Q: The target is an anti-sigma factor antagonist from Actinomycetes, and the binder is an 84-residue minibinder.

Target sequence: MSPLTITAQDAATGPVLEITGNLDYATAPELRKIVNGLTVAAGQLLVLDLAGLDFCDSSGISALLSARSLAIEQGAGTALAAVPANTARILRTVGLDRVFTIHPDVSAATARSAAAR

Starting binder sequence: SLEELAKKYSKEMEKIGRKAYKLIKKGHKPKEILEEMKEPLAELYKKVDGGQALIIYLIEKLFPNRDKRNEFLDGYFDYLLKNN

Structure prediction before any mutation:
């Protein structure tokens, strides 16, 4: 299995997690661990940057959704950025393309107007 | 909005929630609950525009424990991917 690499960055809107590699049953716990350790202030936006994501299955989808749930519990929003075509197809198939806010890239997700949620 | 949608389909959500809650009270594991719930949930998803938001809202209330919720959602999305 290819490894998963997660890098946290700070943006004006809140944290940005750069997620690279494979997000699957074997690696999803790594994302959950990092997200559980994050503090996202009320009114902030947690951005999940998926530009480097090579593979995503049902476990990966569940991990992305759990990050959204954690942000909501803290009074924050979430957004996906730069969703690869293969992952976008999976999101549409399970009906999550309308649950997530999706931006074409991190710049769009962290723009001043996007910070309103 | 999700709130308006939840009000509109409150009877359907209550019916599905009661079925799942009975299984939870009996001590069934998330995978066992999923086997009973996957078809009713998929039907709600197909019936209601924006229905997956309702389903996720319901599942979050039914499984406050994150590990159990993740196990249930893993199986639910796996089911949807294999059957769509």
């Amino acid at each position: 299995m290819s490894p998963l690499t997660i890098t946290a960055q700070d943006a004006a809107t809140g944290p940005v997690l750069e997620i690279t590699g494979n997000l699957d049953y074997a690696t999803a716990p790594e994302l959950r661990k990092i997200v559980n350790g994050l503090t996202v202030a009320a009114g902030q936006l947690l951005v999940l940057d998926l530009a480097g994501l090579d593979f995503c299955d049902s476990s990966g989808i569940s991990a992305l959704l759990s990050a959204r749930s954690l942000a909501i519990e803290q009074g924050a929003g979430t957004a996906l950025a730069a969703v690869p075509a293969n992952t976008a197809r999976i999101l549409r198939t399970v009906g999550l393309d309308r649950v997530f806010t999706i931006h074409p890239d991190v710049s769009a997700a962290t723009a001043r107007s996007a910070a309103a949620r | 909005s999700l709130e308006e949608l939840a009000k509109k389909y409150s009877k359907e959500m209550e019916k599905i929630g009661r079925k799942a809650y009975k299984l939870i009270k009996k001590g069934h594991k998330p995978k066992e609950i999923l086997e009973e719930m996957k078809e009713p949930l998929a039907e709600l998803y197909k019936k209601v525009d924006g229905g997956q938001a309702l389903i996720i809202y319901l599942i979050e209330k039914l499984f406050p424990n994150r590990d159990k919720r993740n196990e249930f959602l893993d199986g639910y999305f796996d089911y949807l991917l294999k059957n769509n």

How does the starting design sit?

A: All structures and binding effects here are computational predictions, not experimental measurements. The binder docks mainly through helices 3 and 4. Its Ile56, Leu73, Phe77, Leu80 and Leu81 cover a largely nonpolar target patch that includes Ile61, Leu65, Ile90, Val94 and Leu96. Polar links lie around it, including a salt bridge from binder Asp49 to target Arg98. Each trial edits the best binder so far, called the parent sequence.

Q: What does the first trial, Ala53 to Glu, do?

A: Ala53, in helix 3, only grazes target Val99. Predicted affinity is essentially unchanged, so the edit is not kept. Glu53 brushes target Arg68 and Val99 without forming a salt bridge, which may be why its charge adds little.

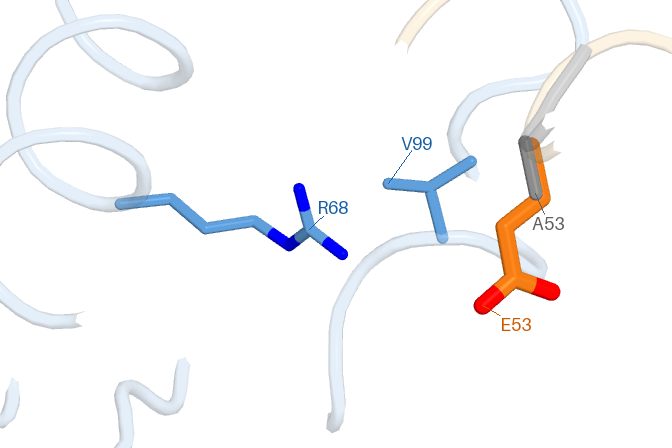
Ala53 to Glu near target Arg68 and Val99, with the old side chain gray, the new one orange and target residues blue. In every panel, a dashed line is a polar contact in that particular model; the text follows the consensus of the predictions, so the two can differ.

Q: What about Asp49 to Glu with Gln52 to Met?

A: Loop residue Asp49 pairs with target Arg98, while Gln52 in helix 3 touches target Gly95 and hydrogen-bonds to the Val94 backbone. The calculation has no real preference, and the parent sequence stays. Glu49 keeps the salt bridge, and Met52 lies against target Gly95, Leu96 and Val99. Binder Tyr45 loses its hydrogen bonds to the target backbone, perhaps offsetting that packing.

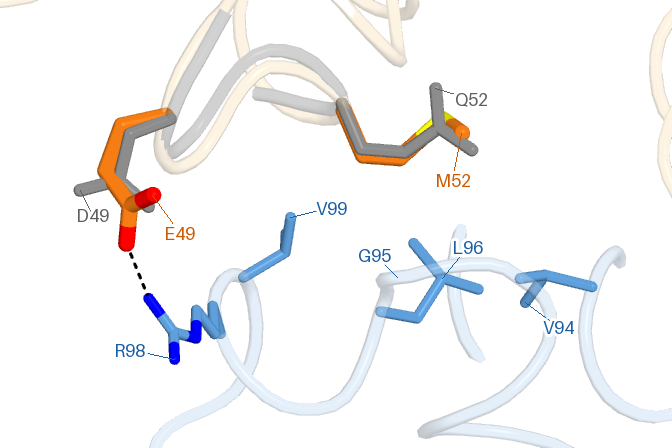
Gln52 to Met and Asp49 to Glu, with target Val94, Gly95, Leu96, Arg98 and Val99.

Q: And Gly50 to His, Phe77 to Ala and Leu80 to Ala?

A: Loop residue Gly50 skims target Arg98. In helix 4, Phe77 rests on target Ser58, Ile61, Leu65, Val94 and Leu96, and Leu80 on Val94. The set is predicted to destabilize the complex. His50 meets target Arg98 and Ala80 still touches Val94, but Ala77 reaches only Ser58 and Ile61. Losing the ring is a likely cause, though this trial does not isolate it.

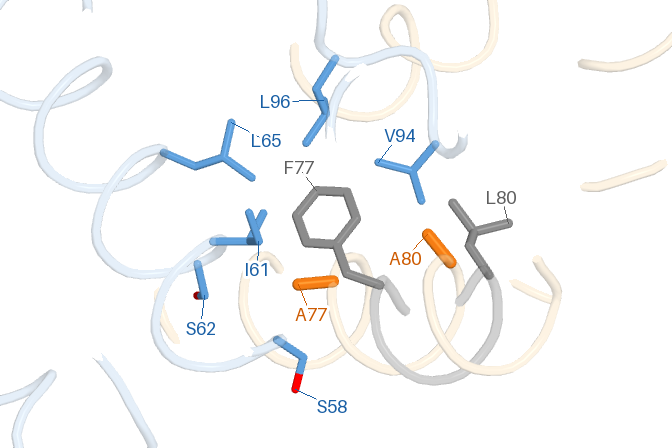
Phe77 and Leu80 to Ala, with target Ile61, Leu65, Val94 and Leu96.

Q: How do Glu60 to Asp, Arg66 to His and Leu81 to Lys fare?

A: Glu60 in helix 3 hydrogen-bonds to target Ser69, and Arg66 in helix 4 to target Asn36. Leu81 nestles among target Ser58, Ile90, Thr93 and Val94. Predicted affinity decreases sharply. No reliable binding pose emerges, so new contacts are unknown, but a charge in that mostly nonpolar site is plausibly costly.

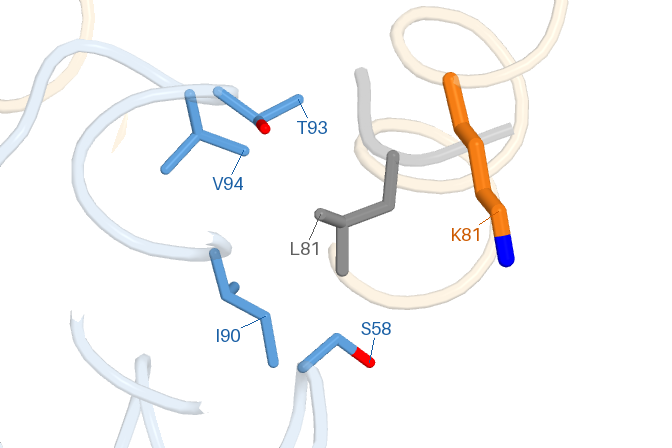
Leu81 to Lys, with target Ser58, Ile90, Thr93 and Val94.

Q: What happens with Asp49 to Glu, Ile56 to Glu and Phe77 to Ile?

A: Asp49 pairs with target Arg98, and both Ile56, in helix 3, and Phe77 touch target Leu65 and Leu96. These edits are strongly disfavored by the calculation. The binder cannot be placed with confidence. Since Glu49 was tolerated earlier, suspicion falls on burying a charge at position 56, removing the ring at 77, or both.

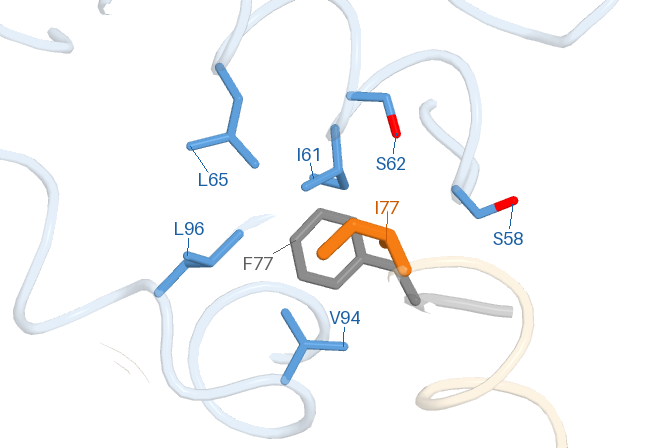
Phe77 to Ile, with target Ile61, Leu65, Val94 and Leu96.

Q: What about Arg66 to Leu alone?

A: Arg66 hydrogen-bonds to target Asn36. Replacing it is predicted to be harmless, though no gain, and the parent sequence stays. Leu66 finds no lasting partner, while binder Asn70 gains a hydrogen bond to target Ser66. The original bond seems dispensable or easily compensated.

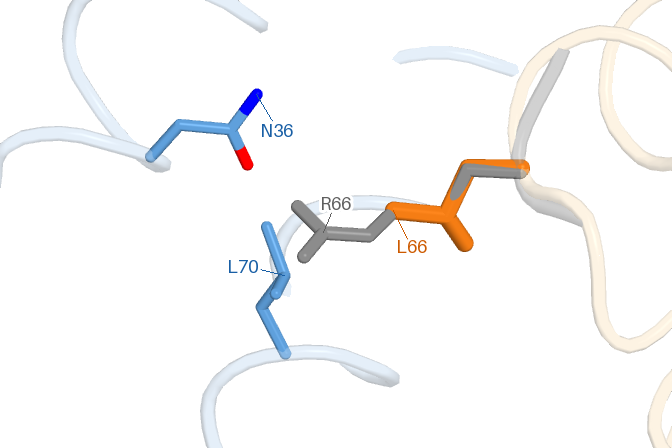
Arg66 to Leu, with target Asn36 and Leu70.

Q: And Asn70 to Ser, Asp78 to Val and Leu81 to Lys, all in helix 4?

A: Asn70 leans on target Arg32, Asp78 grazes target Ser58, and Leu81 fills the site by target Ile90 and Val94. The combination is predicted to be very harmful. It yields no trustworthy pose. Lys81 is again a suspect, although again it comes with other edits.

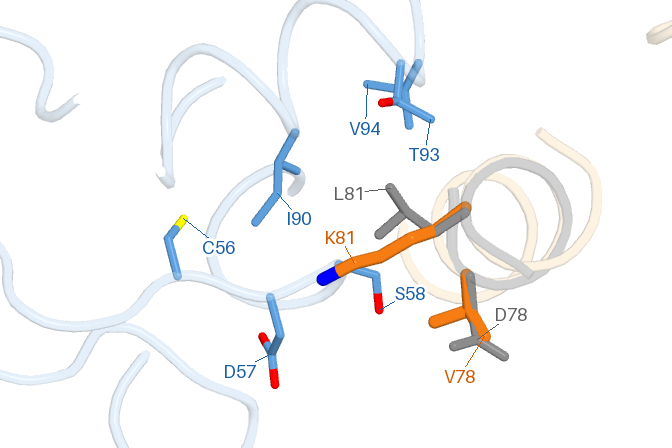
Leu81 to Lys and Asp78 to Val, overlaid on the parent sequence's pose, with target Ser58, Ile90, Thr93 and Val94.

Q: What comes of Asp49 to Gly, Gly50 to Ala and Leu81 to Arg?

A: Asp49 bridges to target Arg98, which Gly50 skims, and Leu81 sits against target Ile90 and Val94. There is a large decrease in predicted affinity. The docking is too uncertain to read contacts from, but Gly49 cannot form the salt bridge, and Arg81 brings another charge to a site that probably prefers hydrocarbon.

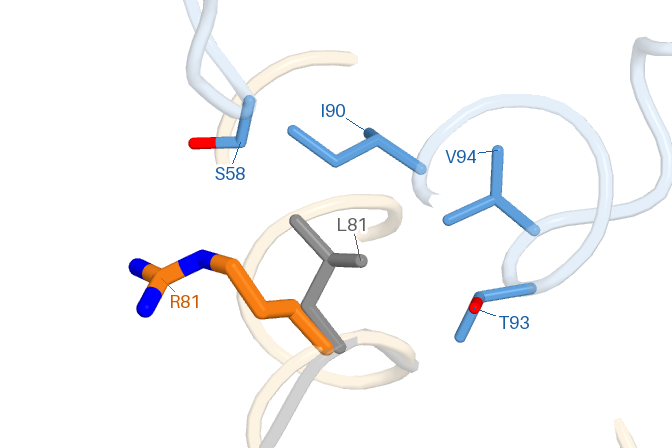
Leu81 to Arg, overlaid on the parent sequence's pose, with target Ser58, Ile90, Thr93 and Val94.

Q: How about Ala20 to Gly, Gln52 to Met and Ala53 to Glu?

A: Ala20, in helix 1, has no steady target contact. Gln52 bonds to the backbone of target Val94, and Ala53 grazes target Val99. Together the edits are predicted to stabilize the complex, and all three enter the parent sequence. Met52 spreads over target Gly95, Leu96 and Val99, while Glu53 makes only glancing contact and Gly20 none. Binder Tyr45, Leu73 and Asp74 lose some contact. Methionine's packing may help, but Met52 and Glu53 each appeared earlier without benefit, so the contacts do not fully explain the gain.

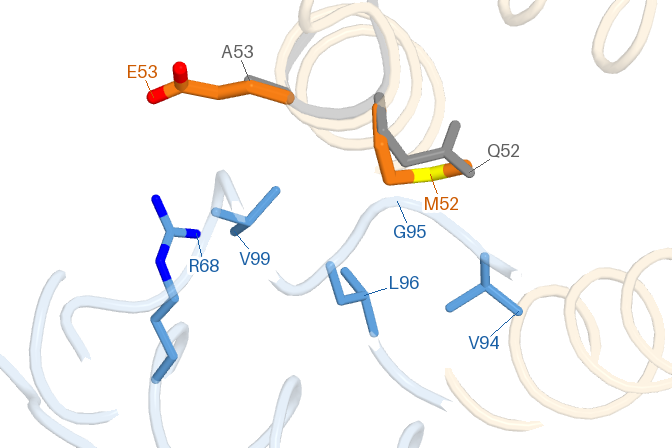
Gln52 to Met and Ala53 to Glu, with target Arg68, Val94, Gly95, Leu96 and Val99.

Q: What does Phe77 to Leu do alone?

A: The ring now touches target Ile61, Ser62, Leu65, Val94 and Leu96. Predicted affinity decreases. Leu77 no longer reaches target Leu65 or Leu96, suggesting that being nonpolar is not enough and that the site needs the ring's breadth.

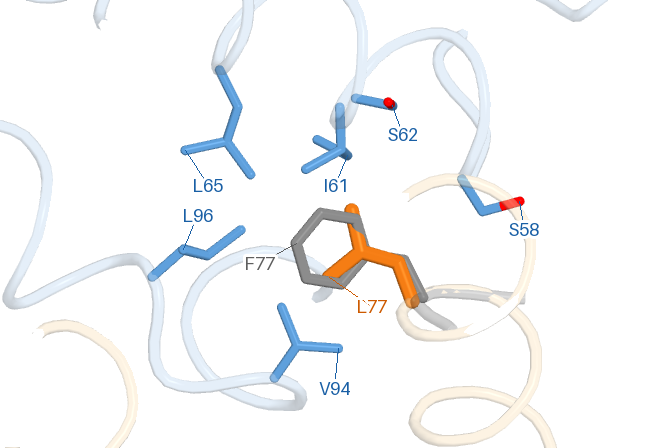
Phe77 to Leu, with target Ile61, Ser62, Leu65, Val94 and Leu96.

Q: And Asn70 to Tyr, Phe77 to Ser and Leu81 to Tyr?

A: Asn70 touches target Arg32, Phe77 spans the nonpolar patch, and Leu81 meets target Ser58, Ile90, Thr93 and Val94. This trial is predicted to destabilize the complex greatly. Tyr70 adds a hydrogen bond to target Asn36, but Ser77 touches only target Ser62, and Tyr81 leaves target Thr93 and Val94. Binder Arg66 and Asp74 also lose hydrogen bonds. Gains at the edge apparently cannot repay an emptied center.

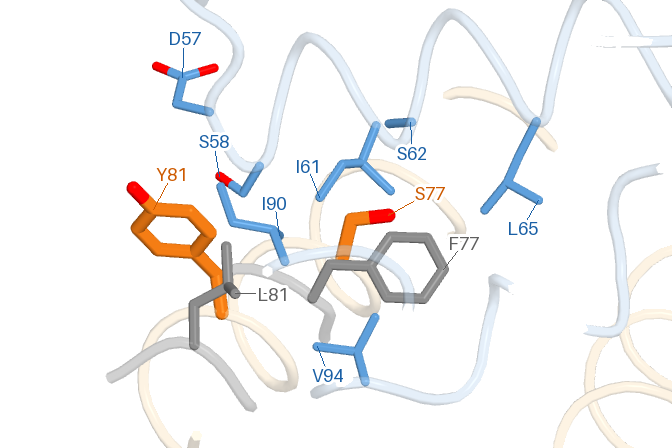
Phe77 to Ser and Leu81 to Tyr, with target Asp57, Ser58, Ser62, Leu65, Ile90 and Val94.

Q: What about Gly50 to Glu, Met52 to Ile and Phe77 to His?

A: Gly50 skims target Arg98, Met52 covers target Gly95, Leu96 and Val99, and Phe77 spans the patch. The calculation heavily disfavors the set. His77 hydrogen-bonds to target Ser62 but misses Leu65 and Leu96. Ile52 also loses target Leu96, Glu50 has no steady partner, and binder Asp49 trades its salt bridge for a backbone hydrogen bond. Thinner nonpolar cover probably contributes.

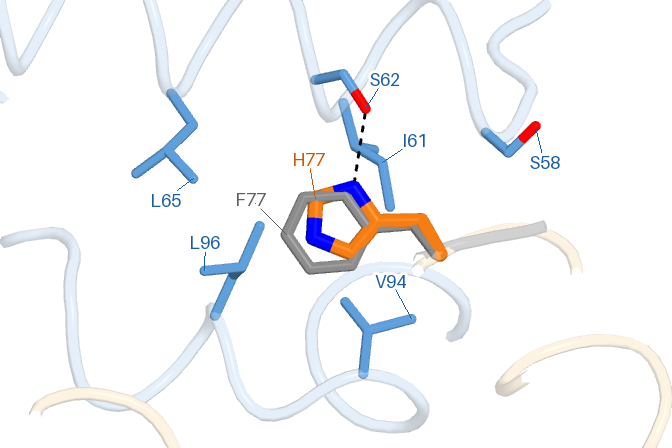
Phe77 to His, with target Ile61, Ser62, Leu65, Val94 and Leu96.

Q: How does Leu73 to Phe fare?

A: Leu73, in helix 4, now scarcely reaches target Ser62 and Leu65. Predicted affinity increases, and Phe73 joins the parent sequence. Its ring settles against target Leu65, and binder Asn70 gains a backbone hydrogen bond with target Ser62. The larger side chain likely fills a gap that leucine leaves open.

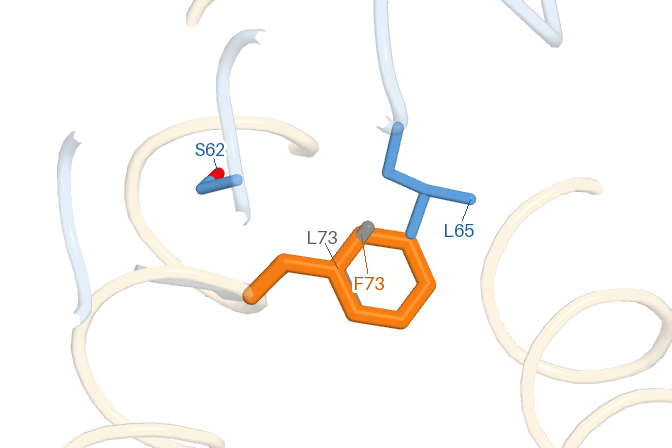
Leu73 to Phe, with target Ser62 and Leu65.

Q: And Ser1 to Met, Asp49 to Glu and Leu80 to Val?

A: Ser1, at the binder's tip, has no steady partner. Asp49 pairs with target Arg98, and Leu80 touches target Val94. The edits are predicted to be neutral and are not kept. Met1 stays unengaged, while Glu49 and Val80 preserve the old contacts, so those positions seem to tolerate similar chemistry at a different length.

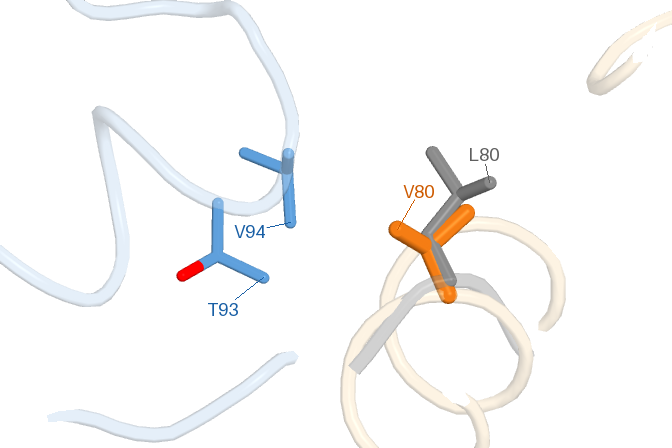
Leu80 to Val, with target Thr93 and Val94.

Q: What does Arg66 to Leu do in this parent sequence?

A: Besides bonding to target Asn36, Arg66 now touches target Leu70 and forms a salt bridge with target Glu73. Predicted affinity hardly moves, and arginine stays. Leu66 retains only the Leu70 contact. The polar links may be worth little because water competes for them.

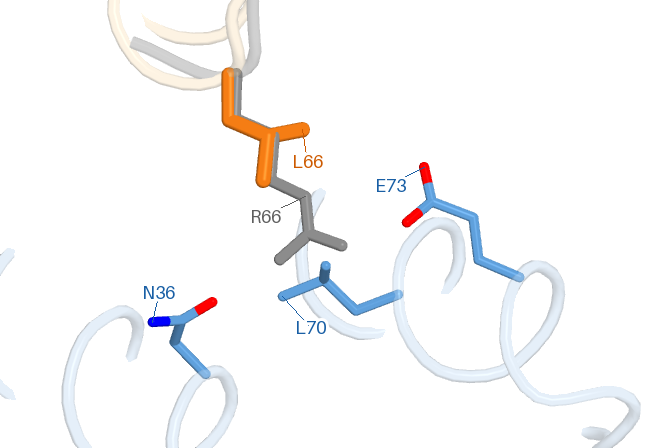
Arg66 to Leu, with target Asn36, Leu70 and Glu73.

Q: What about Asp78 to Gln?

A: Asp78 only brushes target Ser58. The edit is neither favored nor disfavored by the calculation and is set aside. Gln78 is just as marginal, so the charge here probably matters little.

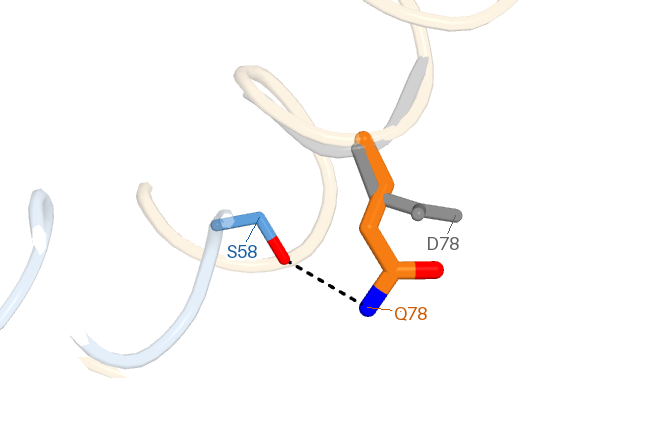
Asp78 to Gln, with target Ser58.

Q: And Glu60 to Phe, Asn70 to Asp and Asp78 to Ser?

A: Glu60 hydrogen-bonds to target Ser69, Asn70 contacts target Arg32 and Ser62, and Asp78 brushes target Ser58. The trio is predicted to be harmless but no help, leaving the parent sequence unchanged. Asp70 gains a salt bridge with target Arg32 and a hydrogen bond to target Ser66. Phe60 merely rests on target Ser69, Ser78 remains marginal, and binder Arg69 loses a salt bridge to target Glu73. Gains and losses may cancel.

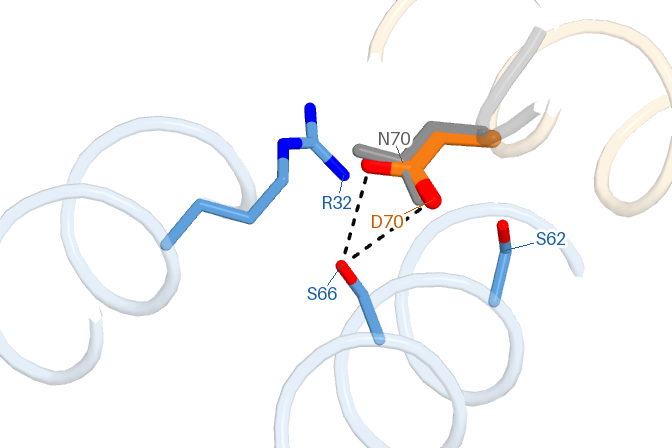
Asn70 to Asp, with target Arg32, Ser62 and Ser66.

Q: What happens with Glu53 to Ile and Asn70 to Asp?

A: Glu53 grazes target Arg68 and Val99, while Asn70 contacts target Arg32 and Ser62. The pair is predicted to be helpful, and both are carried forward. Ile53 presses against target Val99, and Asp70 again bonds to target Arg32 and Ser66, though binder Tyr45 loses touch with target Gly95. Matching nonpolar with nonpolar and acid with base could each contribute, but neither edit is tested alone.

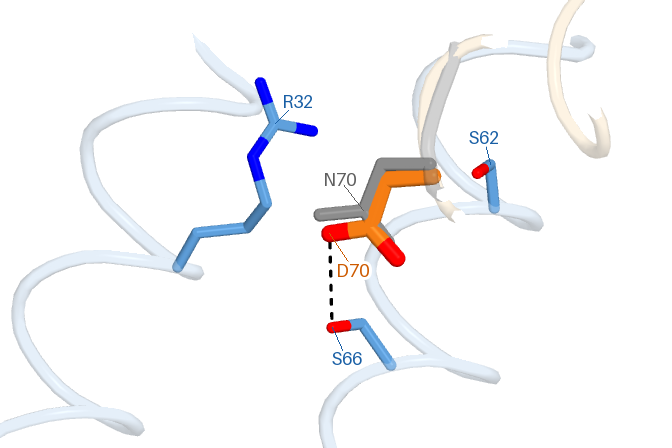
Asn70 to Asp, beside target Arg32, Ser62 and Ser66.

Q: Which design is best overall?

A: The one from that trial, whose predicted affinity is far above the starting design's. It carries Ala20 to Gly, Gln52 to Met, Ala53 to Ile, Asn70 to Asp and Leu73 to Phe.

Final binder sequence: SLEELAKKYSKEMEKIGRKGYKLIKKGHKPKEILEEMKEPLAELYKKVDGGMILIIYLIEKLFPNRDKRDEFFDGYFDYLLKNN

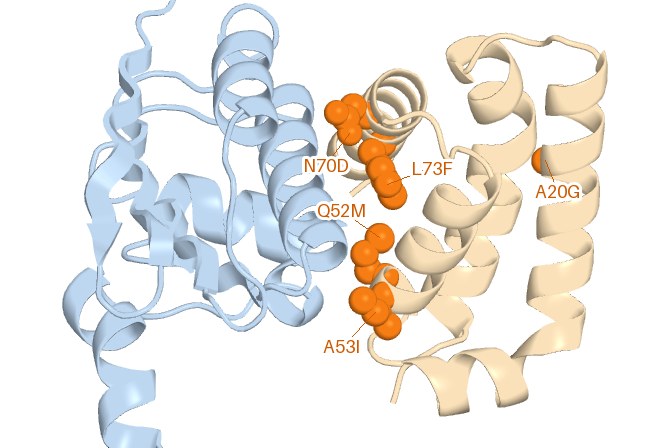
The whole final complex, with the target pale blue, the binder pale orange and side chains that differ from the start as orange spheres.

Q: So what does this target want from a binder?

A: The predictions favor broad nonpolar cover of target Ile61, Leu65, Ile90, Val94, Leu96 and Val99. The clearest evidence is for phenylalanine at binder positions 73 and 77, each preferred to leucine in a single edit. Combined edits suggest keeping binder Leu81 and Ile56, extending the cover with Met52 and Ile53, and placing acids at positions 49 and 70, opposite target Arg98 and Arg32. Binder positions 66 and 78 look more forgiving, and 80 accepts valine.

The calculation disfavors every variant that replaces Phe77 with something smaller or more polar, or puts a charge at binder position 56 or 81. Most of those edits come in groups, so individual blame is uncertain, but they are the ones to avoid.